# An antibody Fv against a BldC family regulator

The starting design was an antibody Fv modelled against a BldC family transcriptional regulator from Micrococcales.

Target sequence: MPQTPHPQLLTSGEVAEIFRVNPRTVRRWAEAGTLSSIRTVGGHFRYDRLEVENLLEGGREEQDPGA

Starting design: VH: QVQLPESGPRLVKPSETLSLTCSVSGEPSKRAFITNTWIRQHPGKGLEWIGNIYPFGGTDYSPSLKTRLTISIDTSKNQFYLRLNSATAADTAVYYCARGLTELYFSTNYYSYMTVWGQGTTVTVSS VL: DIVMTQSPLSLPVTPGEPASISCRSSQSLLLSNGSNRLDWYLQKPGQSPQLLIYLESRRASGVPDRFSGSGSGTYFTLKISRVEAEDVGVYYCMQDLNDPETFGQGTKVEIK

Here is the predicted structure of the unmutated complex.
Amino acid sequence: MPQTPHPQLLTSGEVAEIFRVNPRTVRRWAEAGTLSSIRTVGGHFRYDRLEVENLLEGGREEQDPGA
Amino acid sequence: QVQLPESGPRLVKPSETLSLTCSVSGEPSKRAFITNTWIRQHPGKGLEWIGNIYPFGGTDYSPSLKTRLTISIDTSKNQFYLRLNSATAADTAVYYCARGLTELYFSTNYYSYMTVWGQGTTVTVSS
Amino acid sequence: DIVMTQSPLSLPVTPGEPASISCRSSQSLLLSNGSNRLDWYLQKPGQSPQLLIYLESRRASGVPDRFSGSGSGTYFTLKISRVEAEDVGVYYCMQDLNDPETFGQGTKVEIK
């Protein structure tokens, strides 16, 4: 079956919404080096999805809950 | 099921350090991003956020408390801590620890959010 | 700090009737992605707070569908379509857009 591509890079706002933290907090993490990031040509932070997943705790991720 | 009992001395003398421990038991059934939080409730007032500590040890502190405040975590004991130096009567409150849990489903960009709170512990700052 | 102002502060209700609580913020809670950083909590008598609604309108797991949230920007409403006896307690709105996170002063819902 064909796979739908997922974005590999997230914005600070996307990370903040997912994690329920202040967007400034996510940028603070990037500036401190505690969350790996890259910068775009425009200077905005981007976050690798796999690195974001390294912040998860607990059991294992399951399939989607259904929509 | 996650549980978060708070513990520590219930009476603190003025100028001393208020110290509390949140002991976490149980794990989320799914992988989740965890925010560990301290919140207090003063007599006759509503809820006041104190600060957060994140899985990697980063913190966010309430600006009004920041100069006296340390939140720390010991993952080997599954505990996180509140230290508030130079206590005054204004620090008398019920103190809650809490967790925010975001369960992530990256294939659909769906997530769910929940919170779990401890039962609260009353701390009185008095001579 | 973002000031959260709730109305009413006291709300006597009769079971089976609807109830509505409003919350006003001193600054917009709307992010550029369309999300409002506004939650609702219920603290039942003798209990810790529990999450009812997050991101303005999403019900937390296990919350009955008689609870609904609406609003945007600086004005938000929590509605209970038919109040039940177990719905008594103090309701708080909360914002987590900026530090410090701040709560409304609370609305006490009680049976008349």

All structures and outcomes here were computed, with no experimental confirmation. Numbering is sequential along each chain.

Heavy-chain F33, Y54 and F56 covered a largely hydrophobic target patch comprising F19, V21, W29 and L55, while CDR-H3 lay across target I18. The light chain met more polar ground, pairing its D39 and D96 with target R20 and its D99 with target R28.

## Round 1

Heavy-chain F56Q was paired with light-chain D96W. The phenylalanine had touched target W29, T34 and L55; the aspartate had salt-bridged target R20. According to the structural model, binding was essentially unaffected. Glutamine kept only the L55 contact, and tryptophan lay against R20, perhaps offsetting the losses.

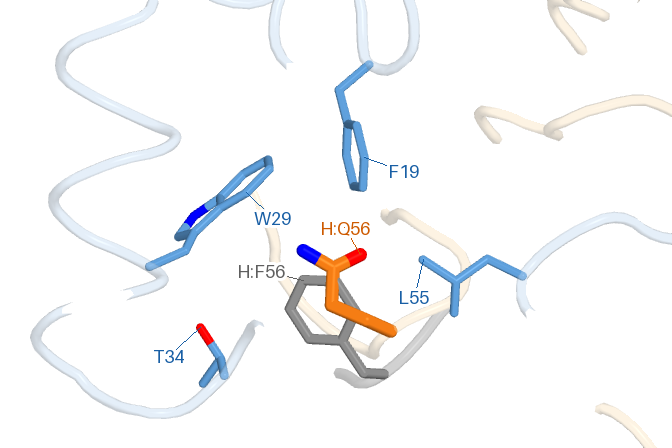
Heavy-chain F56Q, old side chain gray and new orange, with target F19, W29, T34 and L55 in blue. The close-ups each come from a single predicted structure, whose polar contacts are dashed; the text goes by what most predictions agree on, which may be fewer bonds.

## Round 2

Heavy-chain G57L and T102S changed a CDR-H2 glycine without steady contacts and a CDR-H3 threonine that touched target I18 and hydrogen-bonded its backbone. Predicted engagement intensified greatly, and this became the baseline.

Leucine took over target W29 and T34 from heavy-chain F56, reached target L55 and made a backbone hydrogen bond with T34. Serine kept the I18 bond and touched target F19. Burying the leucine plausibly helped, although neither mutation was tested alone.

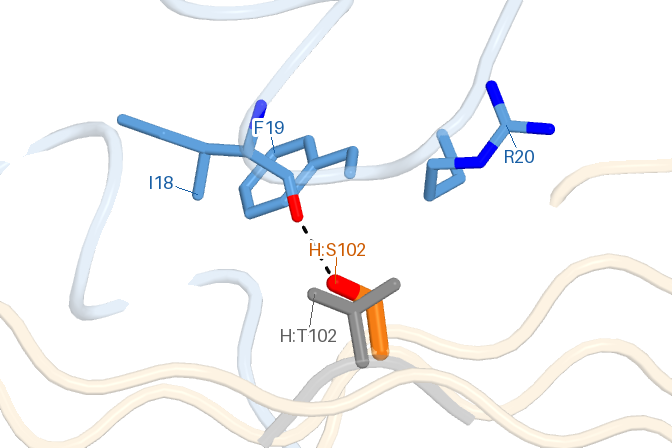
Heavy-chain T102S with target I18, F19 and R20.

## Round 3

Heavy-chain F56G removed a ring that now only grazed target T34. With glycine installed, the design was predicted to be a superior binder and became the baseline. Heavy-chain L57 gained target L35, suggesting that removing a redundant ring let its neighbour settle.

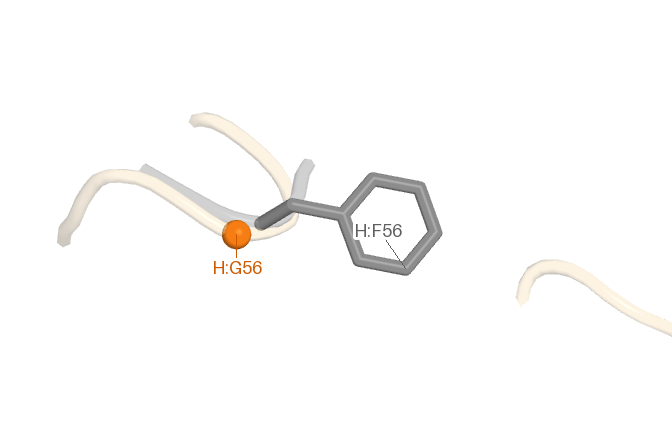
Heavy-chain F56G, with no target residue near enough to draw.

## Round 4

Heavy-chain Y110F and Y113N came with light-chain L97N. Y110 had no steady partner, Y113 rested on target R20, and L97 brushed target N22. In the model, the variant appeared to bind about as tightly. The pose shifted and N113 scarcely reached R20, but light-chain R37 moved against it, possibly compensating.

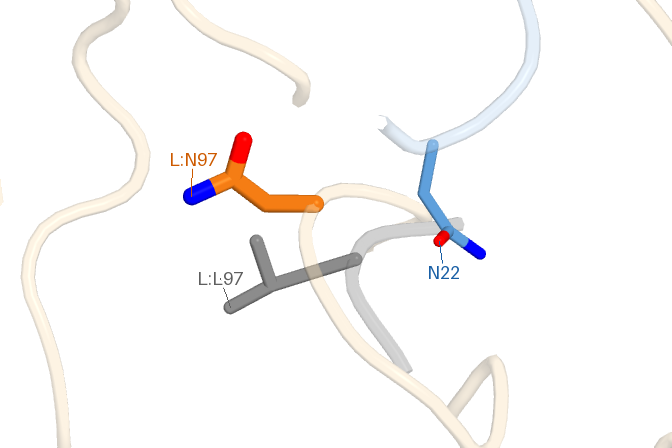
Light-chain L97N with target N22.

## Round 5

Heavy-chain L57F enlarged the leucine lying among target W29, T34, L35 and L55. The mutation impaired predicted binding. Phenylalanine lost L35, and the backbone hydrogen bond between heavy-chain A32 and target E57 disappeared. The rigid ring probably fitted less well than a branched side chain.

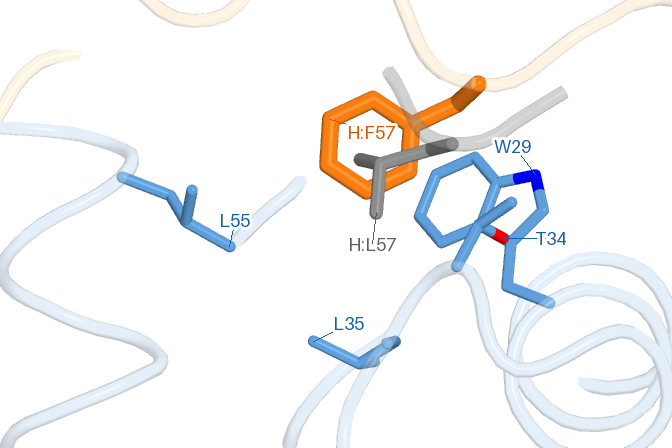
Heavy-chain L57F with target W29, T34, L35 and L55.

## Round 6

Heavy-chain Y54I replaced the CDR-H2 tyrosine contacting target V21, T25 and W29. With isoleucine introduced, computed affinity fell sharply. No reliable pose emerged; presumably the shorter side chain could not cover the same surface.

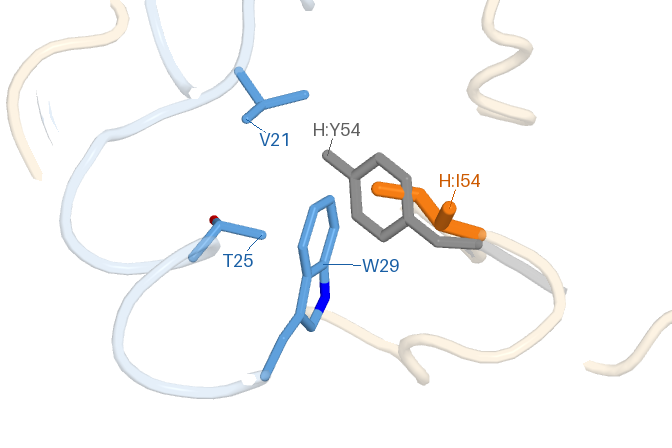
Heavy-chain Y54I laid onto the earlier pose, with target V21, T25 and W29.

## Round 7

Heavy-chain F33V and Y54M replaced both the phenylalanine touching target F19, V21, W29 and L55 and that same tyrosine. According to the model, binding decreased greatly, and the complex could not be placed with confidence. Losing Y54 might have sufficed, so the share due to F33V remained unknown.

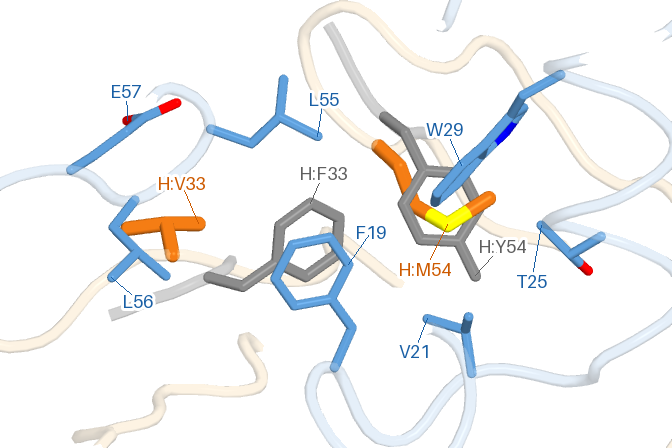
Heavy-chain F33V and Y54M laid onto the earlier pose, with target F19, V21, T25, W29 and L55.

## Round 8

Heavy-chain A32S and G58W altered the alanine backbone-bonded to target E57 and a glycine skimming target W29. Predicted engagement faded severely. Without a trustworthy pose, contacts offered no explanation, though tryptophan may have crowded CDR-H2.

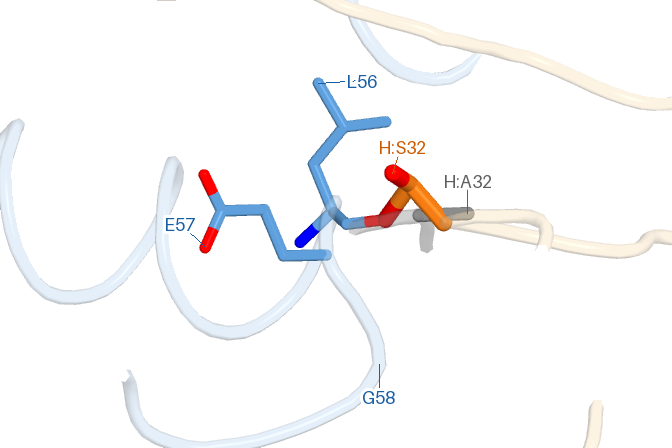
Heavy-chain A32S with target L56, E57 and G58.

## Round 9

Light-chain D96Y replaced the CDR-L3 aspartate that salt-bridged target R20 and made a backbone hydrogen bond to target N22. The variant was predicted to be a roughly equivalent binder. Tyrosine lay against target R20 and V21, and light-chain Y41 hydrogen-bonded R20, apparently making up for the lost charge pair.

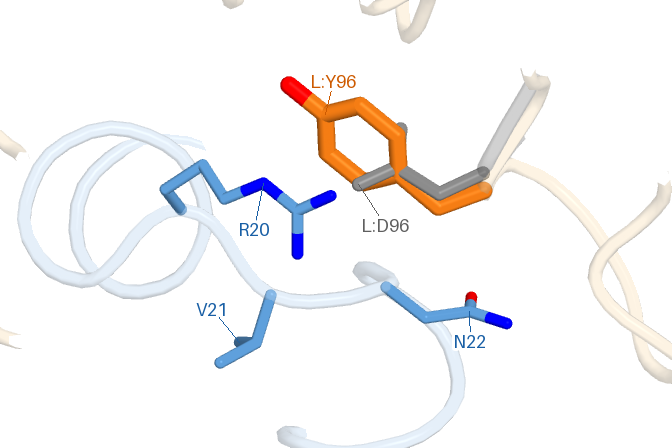
Light-chain D96Y with target R20, V21 and N22.

## Round 10

Heavy-chain G58W and light-chain L31W enlarged residues that had only brushed target W29 and P23, respectively. The modelled Fv appeared to bind far less tightly.

W58 reached target R28, W29 and A32, and W31 reached target G13 and P23. However, the pose shifted, heavy-chain F33 lost target L55, and the backbone bond to target E57 broke. The added bulk seemingly displaced better contacts.

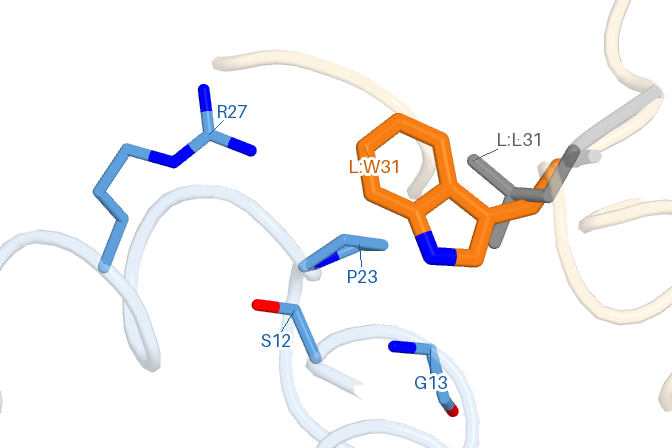
Light-chain L31W with target S12, G13, P23 and R27, the old binder laid onto the new pose.

## Round 11

Heavy-chain L104F changed a CDR-H3 leucine touching target I18 and L56. It hardly moved predicted binding. Phenylalanine kept only I18, while heavy-chain F106 picked up target L10, perhaps an even trade.

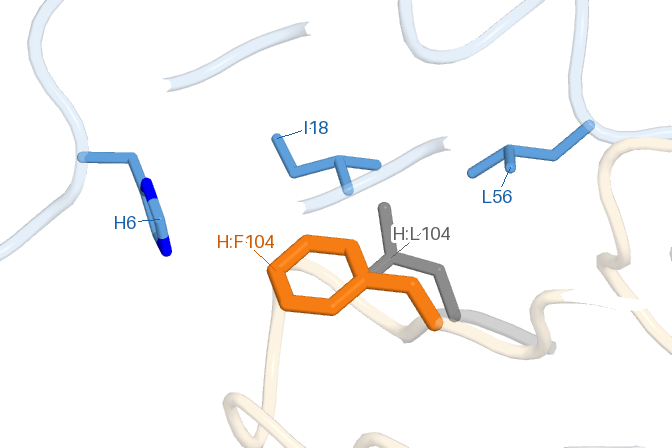
Heavy-chain L104F with target H6, I18 and L56.

## Round 12

Heavy-chain R31L accompanied heavy-chain Y110M. The arginine had hydrogen-bonded the backbone of target E53 and touched target L56, G59, R60 and E61; the tyrosine had no steady contact. Computed affinity held about steady. Leucine lay along target L56, E57 and G59 and methionine stayed free, suggesting that the arginine's charge was dispensable.

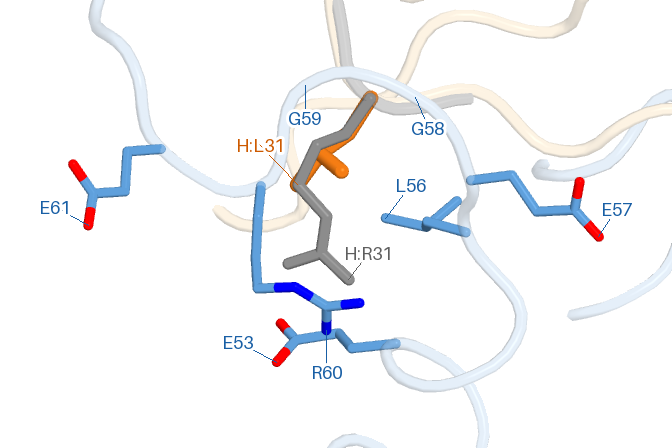
Heavy-chain R31L with target E53 and L56 through E61.

## Round 13

Heavy-chain G100Y and S107E, at CDR-H3 positions lacking steady contacts, joined light-chain N33T, whose asparagine had hydrogen-bonded target E17. According to the model, binding increased, and all three entered the baseline.

Threonine kept that bond and added packing against target E14 and E17. Neither heavy-chain residue found a steady partner, but they may have shaped their loop, so credit could not be assigned.

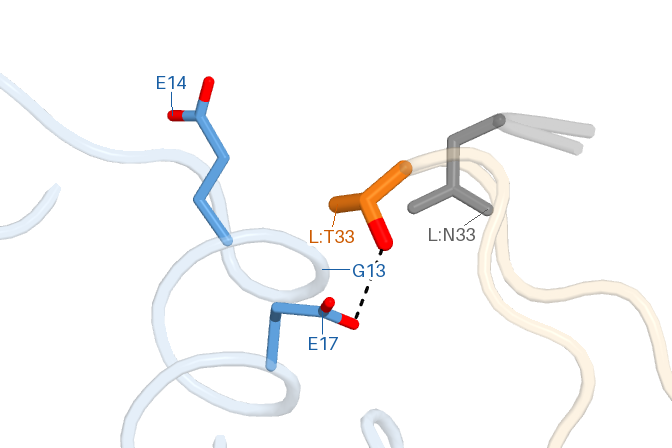
Light-chain N33T with target G13, E14 and E17.

## Round 14

Heavy-chain L104Y and light-chain D96Y changed the leucine now touching only target L56 and the aspartate paired with target R20. Predicted engagement remained much the same. Y104 spanned target I18 and L56, and Y96 lay against R20, but losing the backbone bond to target E57 may have cancelled any gain.

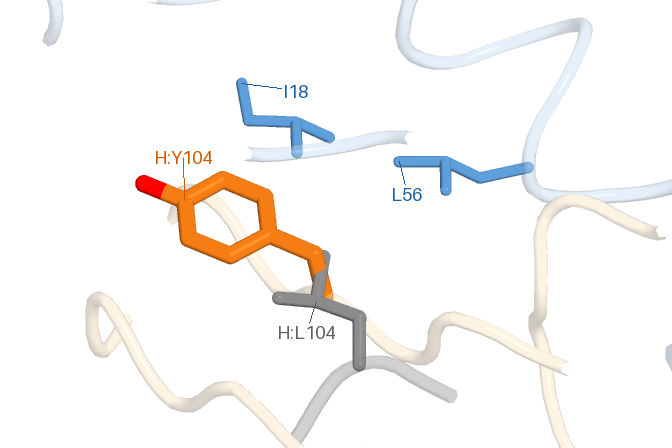
Heavy-chain L104Y with target I18 and L56.

## Round 15

Heavy-chain I34Y came with light-chain D99W. The isoleucine had touched target E57; the aspartate had hydrogen-bonded target N22 and salt-bridged target R28. With both installed, the design was predicted to be an inferior binder.

Tyrosine merely grazed target R60, while tryptophan spread over target N22, R24, T25 and R28. That packing probably failed to repay the lost salt bridge and E57 contacts.

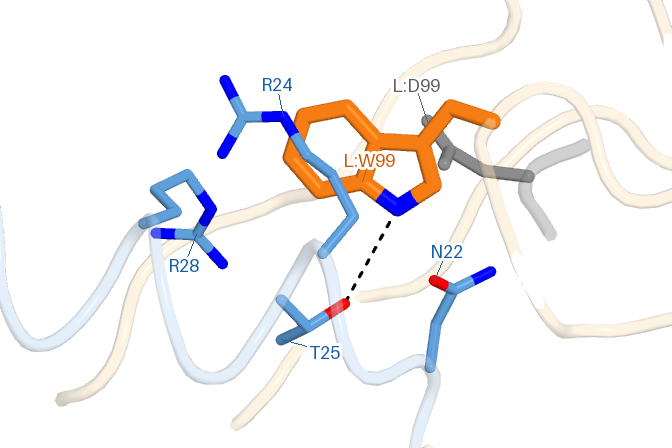
Light-chain D99W with target N22, R24, T25 and R28.

## Round 16

Heavy-chain R31K joined light-chain R37L and N98G. R31 had held target E53 and L56, R37 had touched target R20 and bonded the backbone of target V21, and N98 had skimmed target N22 and R24. The modelled variant appeared to bind less tightly.

Lysine made only glancing contacts, leucine touched target P23, and glycine's backbone bonded N22. Losing either arginine's hydrogen bond could explain the decline.

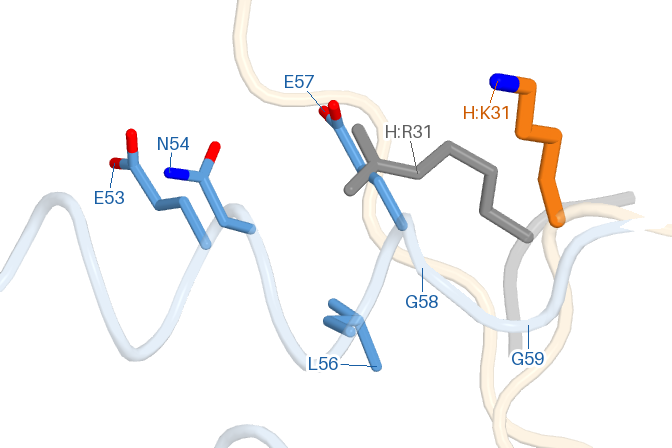
Heavy-chain R31K with target E53, N54 and L56 through G59.

## Round 17

Heavy-chain R31K and L57G changed that same CDR-H1 arginine and the leucine against target W29, L35 and L55. The pair badly impaired predicted binding. Glycine held no steady contact, lysine only brushed target R60 and E61, and the pose shifted. Uncovering the hydrophobic patch was the likely cause, consistent with round 2, though lysine may have contributed.

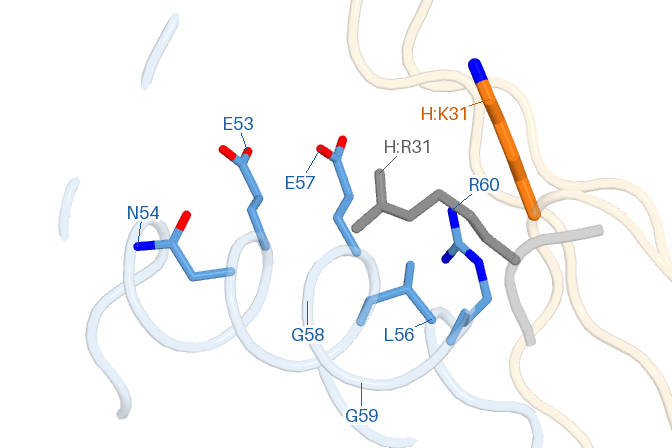
Heavy-chain R31K with target E53, N54 and L56 through R60.

## Round 18

Heavy-chain L104Y, now alone, replaced the leucine on target L56. Computed affinity stayed about level. Tyrosine added target I18 and heavy-chain F106 gained packing, perhaps balanced by heavy-chain R31 losing its hydrogen bond to target E53.

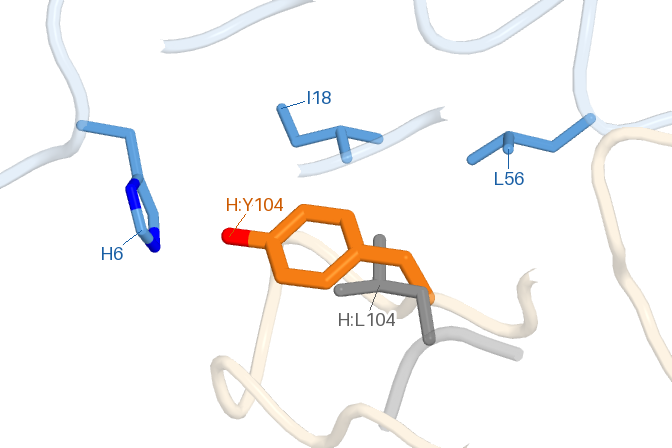
Heavy-chain L104Y with target H6, I18 and L56.

## What the target wants

The best design came from round 13, carrying heavy-chain F56G, G57L, G100Y, T102S and S107E with light-chain N33T. It was predicted to bind far better than the start, with a confidently modelled interface.

Final design: VH: QVQLPESGPRLVKPSETLSLTCSVSGEPSKRAFITNTWIRQHPGKGLEWIGNIYPGLGTDYSPSLKTRLTISIDTSKNQFYLRLNSATAADTAVYYCARYLSELYFETNYYSYMTVWGQGTTVTVSS VL: DIVMTQSPLSLPVTPGEPASISCRSSQSLLLSTGSNRLDWYLQKPGQSPQLLIYLESRRASGVPDRFSGSGSGTYFTLKISRVEAEDVGVYYCMQDLNDPETFGQGTKVEIK

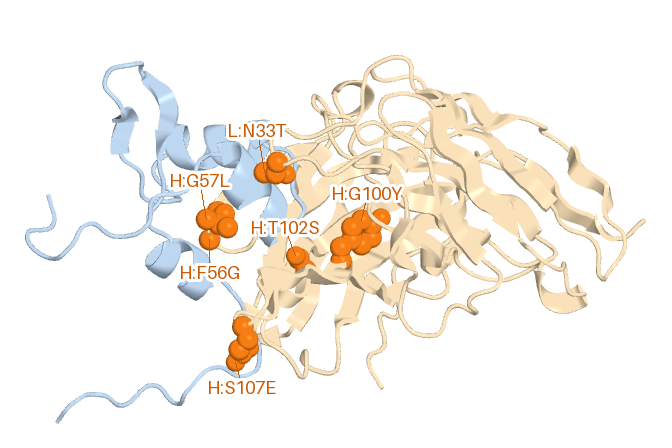
The final complex, target pale blue and binder pale orange, with side chains that differ from the start as orange spheres.

The predictions favored closely fitted hydrophobic cover around target W29: heavy-chain F33, tyrosine at 54 and leucine at 57, with glycine at 56. On the polar side, they favored designs keeping light-chain T33 at target E17, light-chain R37 at the backbone of target V21 and light-chain D99 opposite target R28, although these were only tested in combinations.

Light-chain 96 and heavy-chain 104 accepted aromatics without predicted gain. The changes to avoid were removing the heavy-chain Y54 ring, resizing heavy-chain L57 and, judging from combined mutations, heavy-chain G58W and R31K. Extra bulk tended to fare poorly when it disturbed the hold of CDR-H1 along target L55 to E57.